# Editing a minibinder against tetracycline repressor protein class H

Target, tetracycline repressor protein class H from Actinomycetaceae: MNTVLTGRRAGLSRELIVKQAVQLSAISGVEGWSVRDIARELGVVPSVIYHYFPNKEAICDAVVDRVCVGIEVPDPDLEWKAWFRAMAHNLRPALLAYPGITDRFARGKFNEQFLPMIDGAWVKLQELSLHYPERFETN

Starting minibinder: MRFSSRKLLRRARVLAHAFRHDGIDLSEVERRARRRSRSGDGSYEAVVSFIIDIFLVIADSED

Folding the sequences together gives this model.
Amino acid sequence: MNTVLTGRRAGLSRELIVKQAVQLSAISGVEGWSVRDIARELGVVPSVIYHYFPNKEAICDAVVDRVCVGIEVPDPDLEWKAWFRAMAHNLRPALLAYPGITDRFARGKFNEQFLPMIDGAWVKLQELSLHYPERFETN
Amino acid sequence: MRFSSRKLLRRARVLAHAFRHDGIDLSEVERRARRRSRSGDGSYEAVVSFIIDIFLVIADSED
């Protein structure tokens, strides 16, 4: 049974493909590998990968989702500046370990798991409005 | 969730001012918000992009 558990072909899954893509992403960046590179590492032809994922972008999305699992949104009671610093601090390890996440985030390429972060930031931007309503120029 | 593009620019200015005292330079976030204000882009995607820009700049400066 050990051969089946360690065999590349016998153990192929969406999870294994994403795990391999994560490893490549740490070296070459999230967008720095090809589907052919994943297939080579797993000992399969690229068409097998496409059975699990329609394209490279879908795998990139899955990589970002996986490496960002467990990133916490800070306490909503924090002061707005402290909140933004804490949120950025919580994101930072993934951003450093996996080049290319920043480029994807900047282009708006993230999914619903990040909505709590966006919602929290929205709340803090509203607090900012109450805190500095008149200090900054109109128009 | 909605912000007008003018509200985004005002928020960017406040953030840039406040974080300058911490040595964090958000001037690029402010420039992007100004461009969005000129084009009238206050969409959900623009708000999200603005928020992400803030996080990325702060995260990069935490070295």
């Amino acid at each position: 049974m050990n051969t089946v558990l360690t065999g590349r072909r016998a153990g192929l899954s969406r999870e294994l493909i994403v795990k391999q893509a994560v490893q490549l992403s740490a070296i070459s960046g999230v967008e720095g590998w090809s589907v052919r590179d994943i297939a080579r590492e797993l000992g399969v032809v690229p068409s097998v990968i496409y059975h699990y994922f329609p394209n490279k972008e879908a795998i990139c999305d899955a990589v970002v989702d996986r490496v960002c699992v467990g990133i916490e949104v800070p306490d909503p009671d924090l002061e707005w500046k402290a909140w933004f610093r804490a949120m950025a601090h919580n994101l930072r390890p993934a951003l450093l370990a996996y080049p290319g996440i920043t480029d994807r985030f900047a282009r708006g390429k993230f999914n619903e798991q990040f909505l709590p972060m966006i919602d929290g930031a929205w709340v803090k931007l509203q607090e900012l409005s109450l805190h500095y309503p008149e200090r900054f120029e109109t128009n | 969730m909605r912000f007008s593009s003018r509200k985004l620019l005002r928020r960017a200015r406040v953030l840039a001012h406040a974080f300058r005292h911490d040595g964090i330079d958000l001037s690029e976030v402010e420039r992007r918000a100004r461009r969005r204000s000129r084009s009238g882009d206050g969409s959900y995607e623009a708000v999200v992009s603005f928020i992400i820009d803030i996080f990325l700049v702060i995260a990069d400066s935490e070295d």

The site is a largely hydrophobic, helical surface. Binder helix 1 lies against target Trp80, Phe84 and Leu128, while helix 3 covers Leu91, Phe105, Ile118 and Leu125. Target Lys81, Arg85 and Arg92 form salt bridges with acidic binder residues. Throughout, residues numbered up to 63 are the binder's, and higher numbers are the target's.

All structures and effects on binding are computed estimates, untested by experiment.

## Mutant 1: M1I/F55W/A59Y

In the starting design, Met1 touches target Trp122, Phe55 sits among Trp83, Phe84, Met87, Leu91 and Met117, and Ala59 meets Ala88. The mutant is a poorer predicted binder and is dropped. Ile1 keeps its contact, Trp55 trades Phe84 for Ile118 and Ala121, and Tyr59 reaches Leu95 and Leu96. Two enlarged side chains a helical turn apart may crowd the interface.

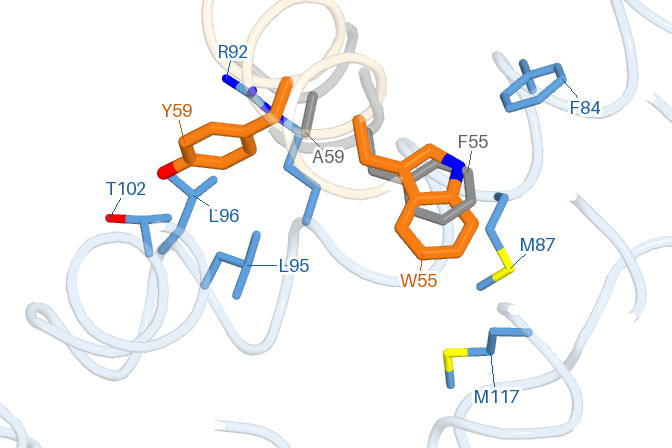
F55W and A59Y near target Phe84, Met87 and Leu95, with old side chains gray, new ones orange and target residues blue. Throughout, dashed lines are the polar contacts of just the one model drawn; some don't hold up in repeat predictions, and the text doesn't count them.

## Mutant 2: R6Q

Arg6, in helix 1, only grazes target Asn139. Predicted affinity is essentially unchanged, and the starting design stays. Gln6 finds no stable partner, suggesting that this peripheral arginine contributes little.

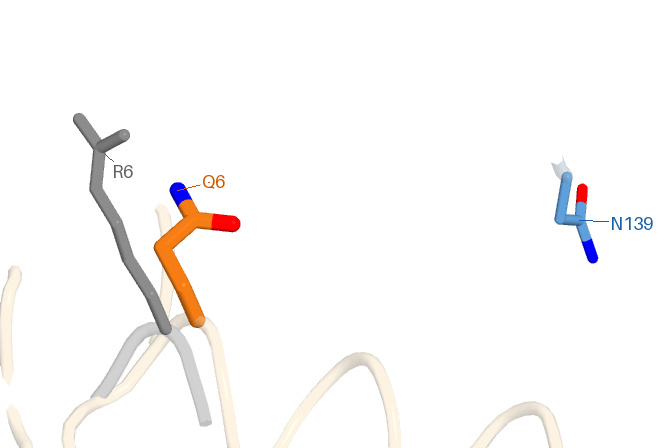
R6Q beside target Asn139.

## Mutant 3: I52V/F55S

Ile52 rests against target Phe105, Phe110 and Ile118, and Phe55 fills the pocket around Met87. Predicted affinity decreases, so neither edit is kept. Val52 touches only Thr102 and Phe105, and Ser55 only Ala88 and Leu91. The smaller side chains probably leave hydrophobic surface uncovered, with serine adding a hydroxyl to a greasy pocket.

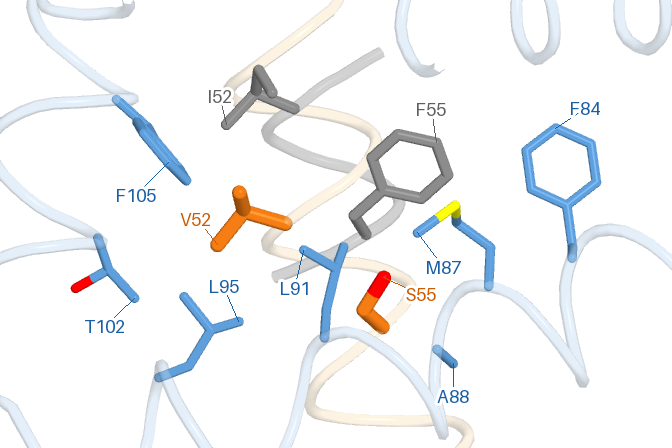
F55S and I52V near target Met87, Leu91 and Phe105.

## Mutant 4: A18W

Ala18, in helix 1, touches target Trp80 and makes a backbone hydrogen bond with Lys81. The edit is predicted to be advantageous, and this mutant becomes the running best. Trp18 has the same partners, so the contacts alone do not explain the gain. Its broad indole ring plausibly buries more of Trp80 than a methyl group can.

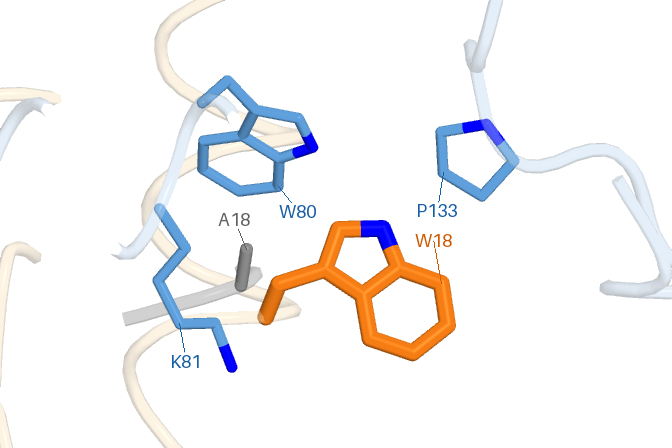
A18W with target Trp80, Lys81 and Pro133.

## Mutant 5: R11I/F50H

Arg11 lies along target Leu125 and Leu128 and hydrogen-bonds to the Leu125 backbone. Phe50 contacts the same leucine from helix 3. The mutant comes out far behind in the prediction and is discarded. No reliable bound arrangement emerges. Isoleucine cannot supply arginine's side-chain hydrogen bond, and histidine is more polar than phenylalanine, so either could undermine the hold on Leu125.

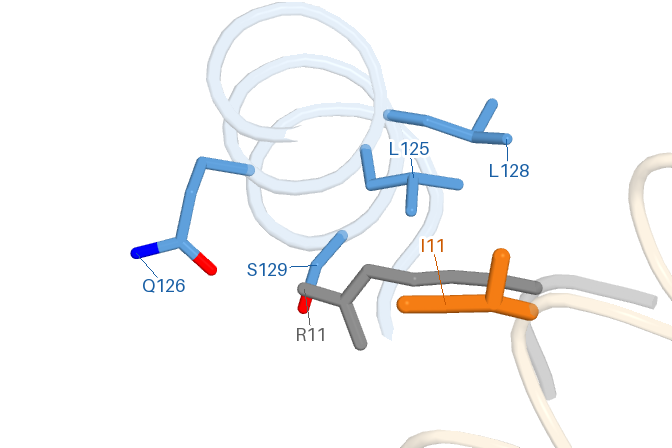
R11I near target Leu125, Leu128 and Ser129.

## Mutant 6: R10G/D22N/I51V

Arg10 touches target Tyr132, Asp22 forms salt bridges with Lys81 and Arg85, and Ile51 nestles against Ile118, Ala121 and Leu125. This combination is predicted to bind much worse and is set aside. The model cannot place it with confidence. Possible causes include a helix loosened by glycine, the lost negative charge and a cavity left by valine.

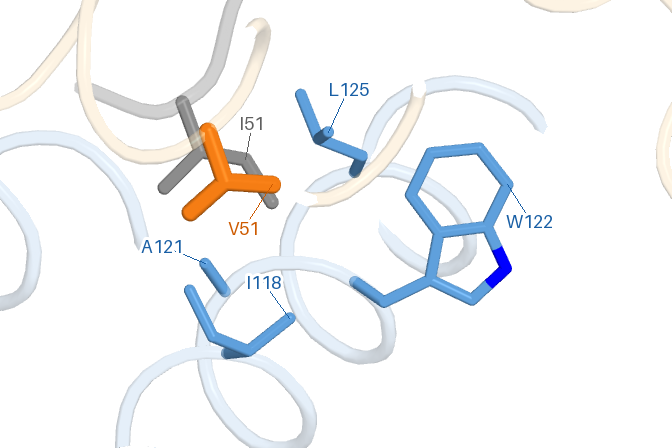
I51V near target Ile118, Ala121 and Leu125.

## Mutant 7: I52K/F55V/A59P

In the running best, Ile52 touches target Phe105, Phe55 occupies the Met87 pocket, and Ala59 meets Ala88 and Arg92. The edits are predicted to be severely damaging, and none is retained. The binder shifts: Lys52 contacts Thr102, Val55 moves toward Arg92 and Leu95, and Pro59 loses the backbone hydrogen bond to Arg92. A charge on the hydrophobic face, an underfilled pocket and a helix-disrupting proline could all contribute.

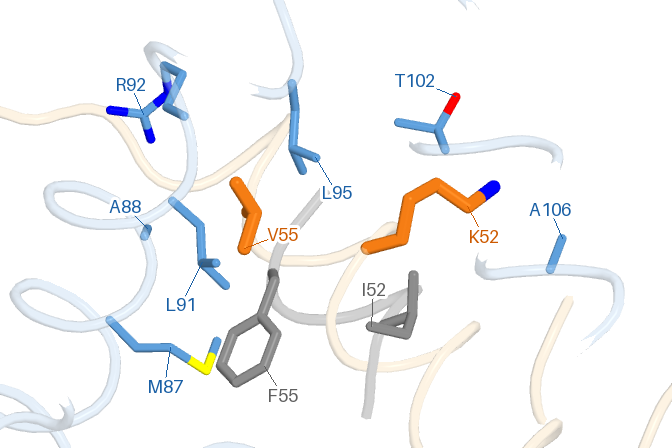
F55V and I52K near target Met87, Leu91 and Thr102.

## Mutant 8: L15F/F19R

Leu15 and Phe19 both lie against target Trp80 and Phe84, with Leu15 also reaching Leu128, and Phe19 reaching Lys81 and Arg85. Predicted affinity decreases sharply, leaving the running best in place. The modeled complex is too uncertain to yield contacts. Arginine would bring positive charge next to two basic target residues, and phenylalanine may be too bulky at position 15.

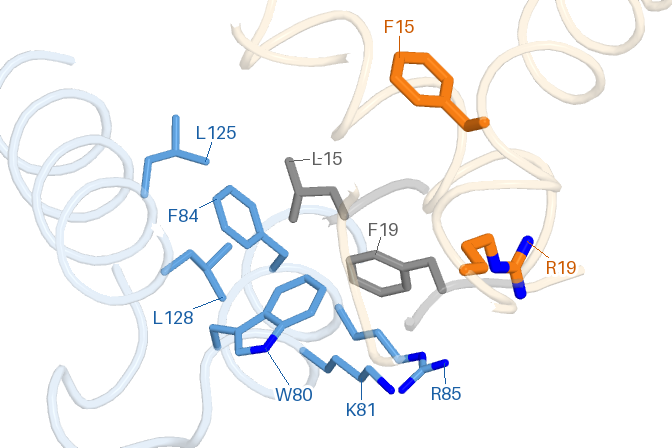
F19R and L15F near target Trp80, Lys81, Phe84 and Arg85.

## Mutant 9: H17E/I51Y

His17 has no lasting target contact, whereas Ile51 sits against Ile118, Ala121 and Leu125. The pair is predicted to be tolerated but brings no clear gain, and is not adopted. Glu17 forms a salt bridge with Arg135, and Tyr51 extends to Phe84 and Trp122. Meanwhile Met1 leaves Trp122 and Arg11 loses its hydrogen bond to Leu125, so gains and losses may cancel.

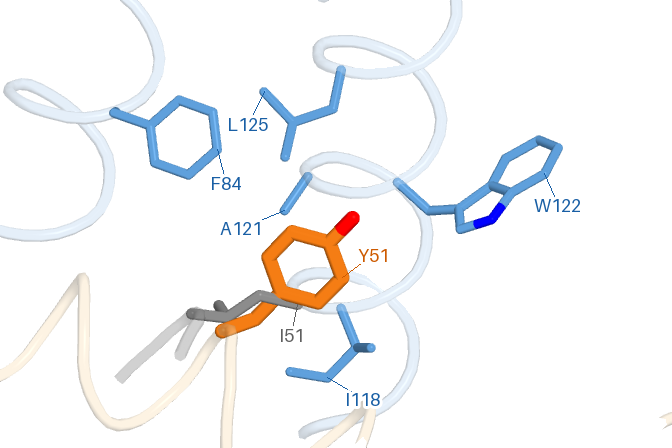
I51Y among target Phe84, Ile118, Trp122 and Leu125.

## Mutant 10: Y44L

Tyr44, in helix 3, brushes target Phe110, Leu115 and Ile118. The mutant is predicted to bind worse and is not kept. Leu44 makes no steady contact, and Met1 again loses Trp122. The longer aromatic side chain may shelter this edge of the interface or support the binder's fold.

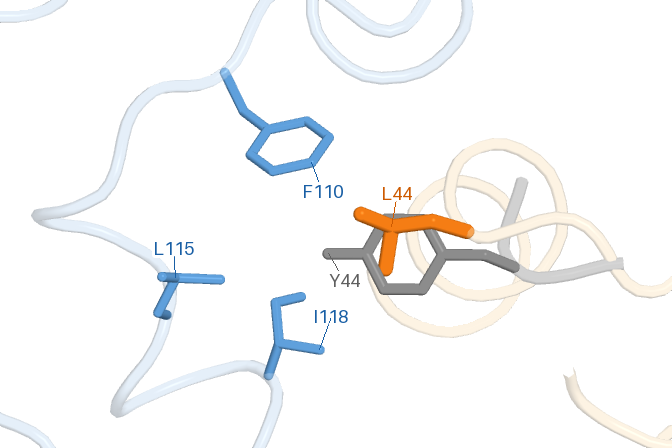
Y44L near target Phe110, Leu115 and Ile118.

## Mutant 11: F55L/E62L

Phe55 fills the pocket around target Met87, while Glu62, in the terminal loop, now only skims Arg85, His89 and Arg92. This mutant is a better predicted binder and takes over as the running best, carrying A18W with it. Leu55 keeps Phe84, Met87, Leu91 and Met117, exchanging Trp83 for Ala88. Leu62 settles against Ala88 and His89 and makes a backbone hydrogen bond with Arg92. Leucine seems to fill the pocket adequately while the tail gains hydrophobic contact, but their contributions cannot be separated.

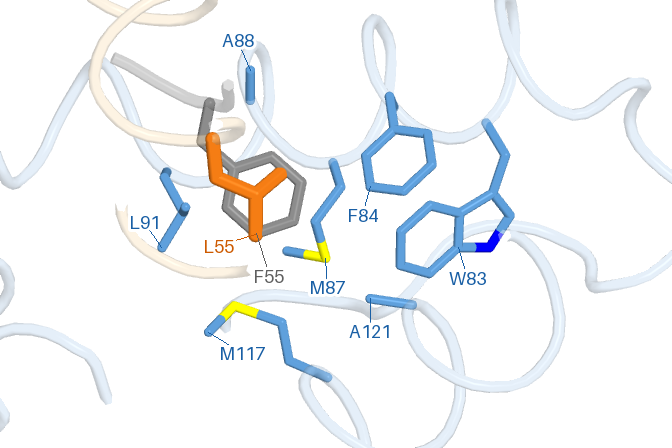
F55L among target Phe84, Met87, Ala88, Leu91 and Met117.

## Mutant 12: H17P/F50L

His17 now touches target Phe136, and Phe50 still contacts Leu125. The mutant is a far poorer predicted binder, and both edits are dropped. Neither new residue holds a target contact, and Arg11 loses Leu128 and its hydrogen bond to Leu125. Proline probably distorts helix 1, and leucine may lack the reach of the ring at position 50.

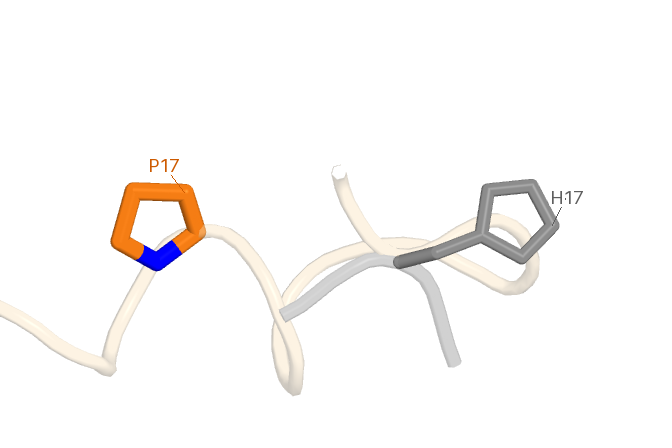
H17P, with the old binder overlaid on the new pose and no target residue close enough to draw.

## Mutant 13: I51Y/I52L

Ile51 contacts target Ile118, Ala121 and Leu125, and Ile52 contacts Phe105 and Ile118. In the prediction the mutant falls far behind the running best, which stands. No dependable docked structure results. Because Tyr51 was tolerated in mutant 9, suspicion falls on Leu52 or on crowding between the two. However, that mutant also had Glu17 and lacked F55L/E62L, so the comparison is imperfect.

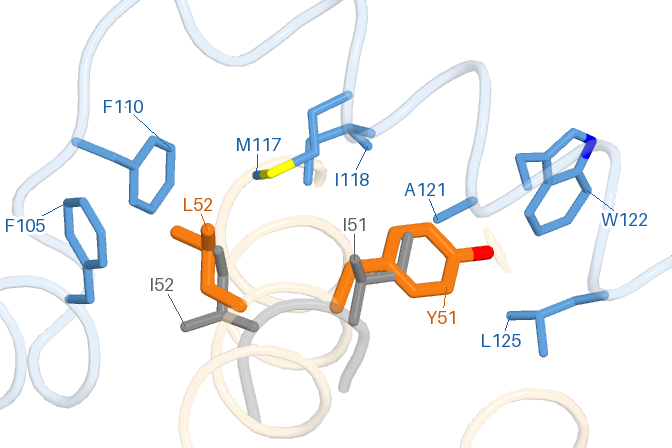
I51Y and I52L near target Phe105, Ile118 and Leu125.

## Mutant 14: R2S/V14I/I54T

Arg2 makes glancing contact with target Trp122, Val14 touches Phe136, and Ile54 touches Phe84. Predicted affinity increases, and all three edits join the running best. Ser2 remains marginal and Thr54 keeps Phe84, while Ile14 reaches Leu128 and Tyr132 as well as Phe136. Isoleucine's extra carbon may fill this hydrophobic corner better, although the edit is not tested alone.

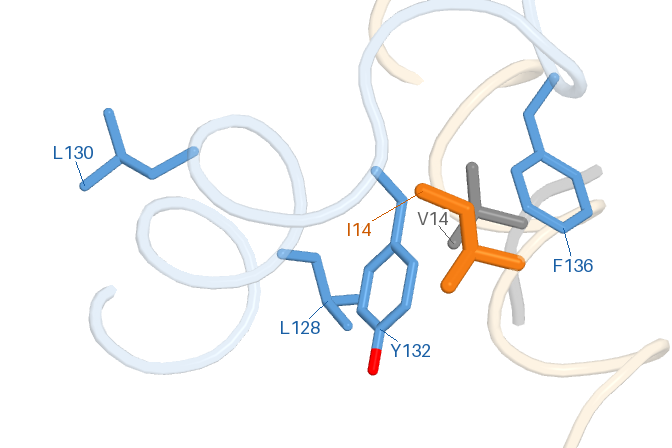
V14I with target Leu128, Tyr132 and Phe136.

## Mutant 15: D41T

Asp41 lies in a binder loop with no stable target partner. The mutant comes out about level in the prediction and is not carried forward. Thr41 also makes no steady contact, which likely explains why removing the charge matters little.

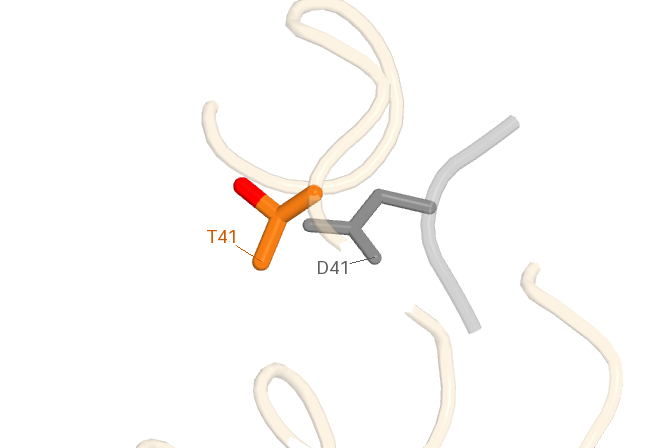
D41T, with the old binder superimposed on the new pose and no target residue near enough to show.

## Mutant 16: K7E/D60A/D63Q

Lys7 and Asp63 have no persistent target contacts in the running best, and Asp60 only grazes Arg92. The edits are predicted to be neutral, so the running best is unchanged. Glu7 and Gln63 stay unengaged, and Ala60 remains at the fringe of Arg92. These peripheral charges appear to matter little.

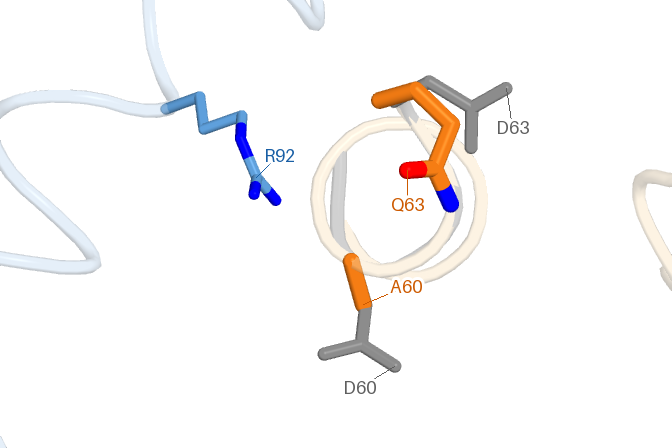
D60A and D63Q near target Arg92.

## The final design

The best design overall is mutant 14, which carries R2S/V14I/A18W/I54T/F55L/E62L. It is predicted to bind far better than the starting design, with a confidently modeled interface.

Final sequence: MSFSSRKLLRRARILAHWFRHDGIDLSEVERRARRRSRSGDGSYEAVVSFIIDTLLVIADSLD

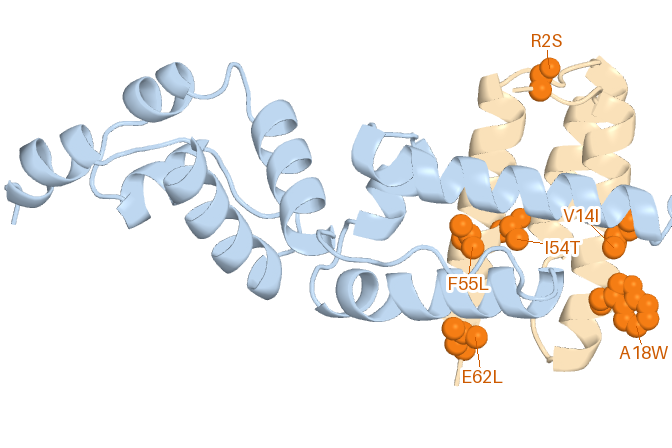
The final complex, with the target pale blue, the binder pale orange and side chains that differ from the start as orange spheres.

## What this target wants

The predictions favor two well-fitted hydrophobic helical faces. On binder helix 1, Ile14 covers target Leu128, Tyr132 and Phe136, while Leu15, Trp18 and Phe19 gather around Trp80. Tryptophan at 18 is the only gain traced to a single edit. Polar partners flank this patch: Arg11 hydrogen-bonds to the Leu125 backbone, Arg10 pairs with Glu137, and Asp22 pairs with Lys81 and Arg85.

On helix 3, the predictions favor keeping the aromatic Tyr44 and Phe50, isoleucines at 51 and 52 against target Ile118, and a small residue at 59. Leucine or phenylalanine suits the Met87 pocket at position 55, with leucine favored when paired with Leu62 against Ala88 and His89. Positions 6, 7, 41, 60 and 63 tolerate the changes tried.

The changes to avoid are mostly inferred from combined edits. They include proline or glycine within the helices, positive charge at 19 or 52, and small side chains or tryptophan at 55. Extra contacts alone do not ensure a better predicted binder.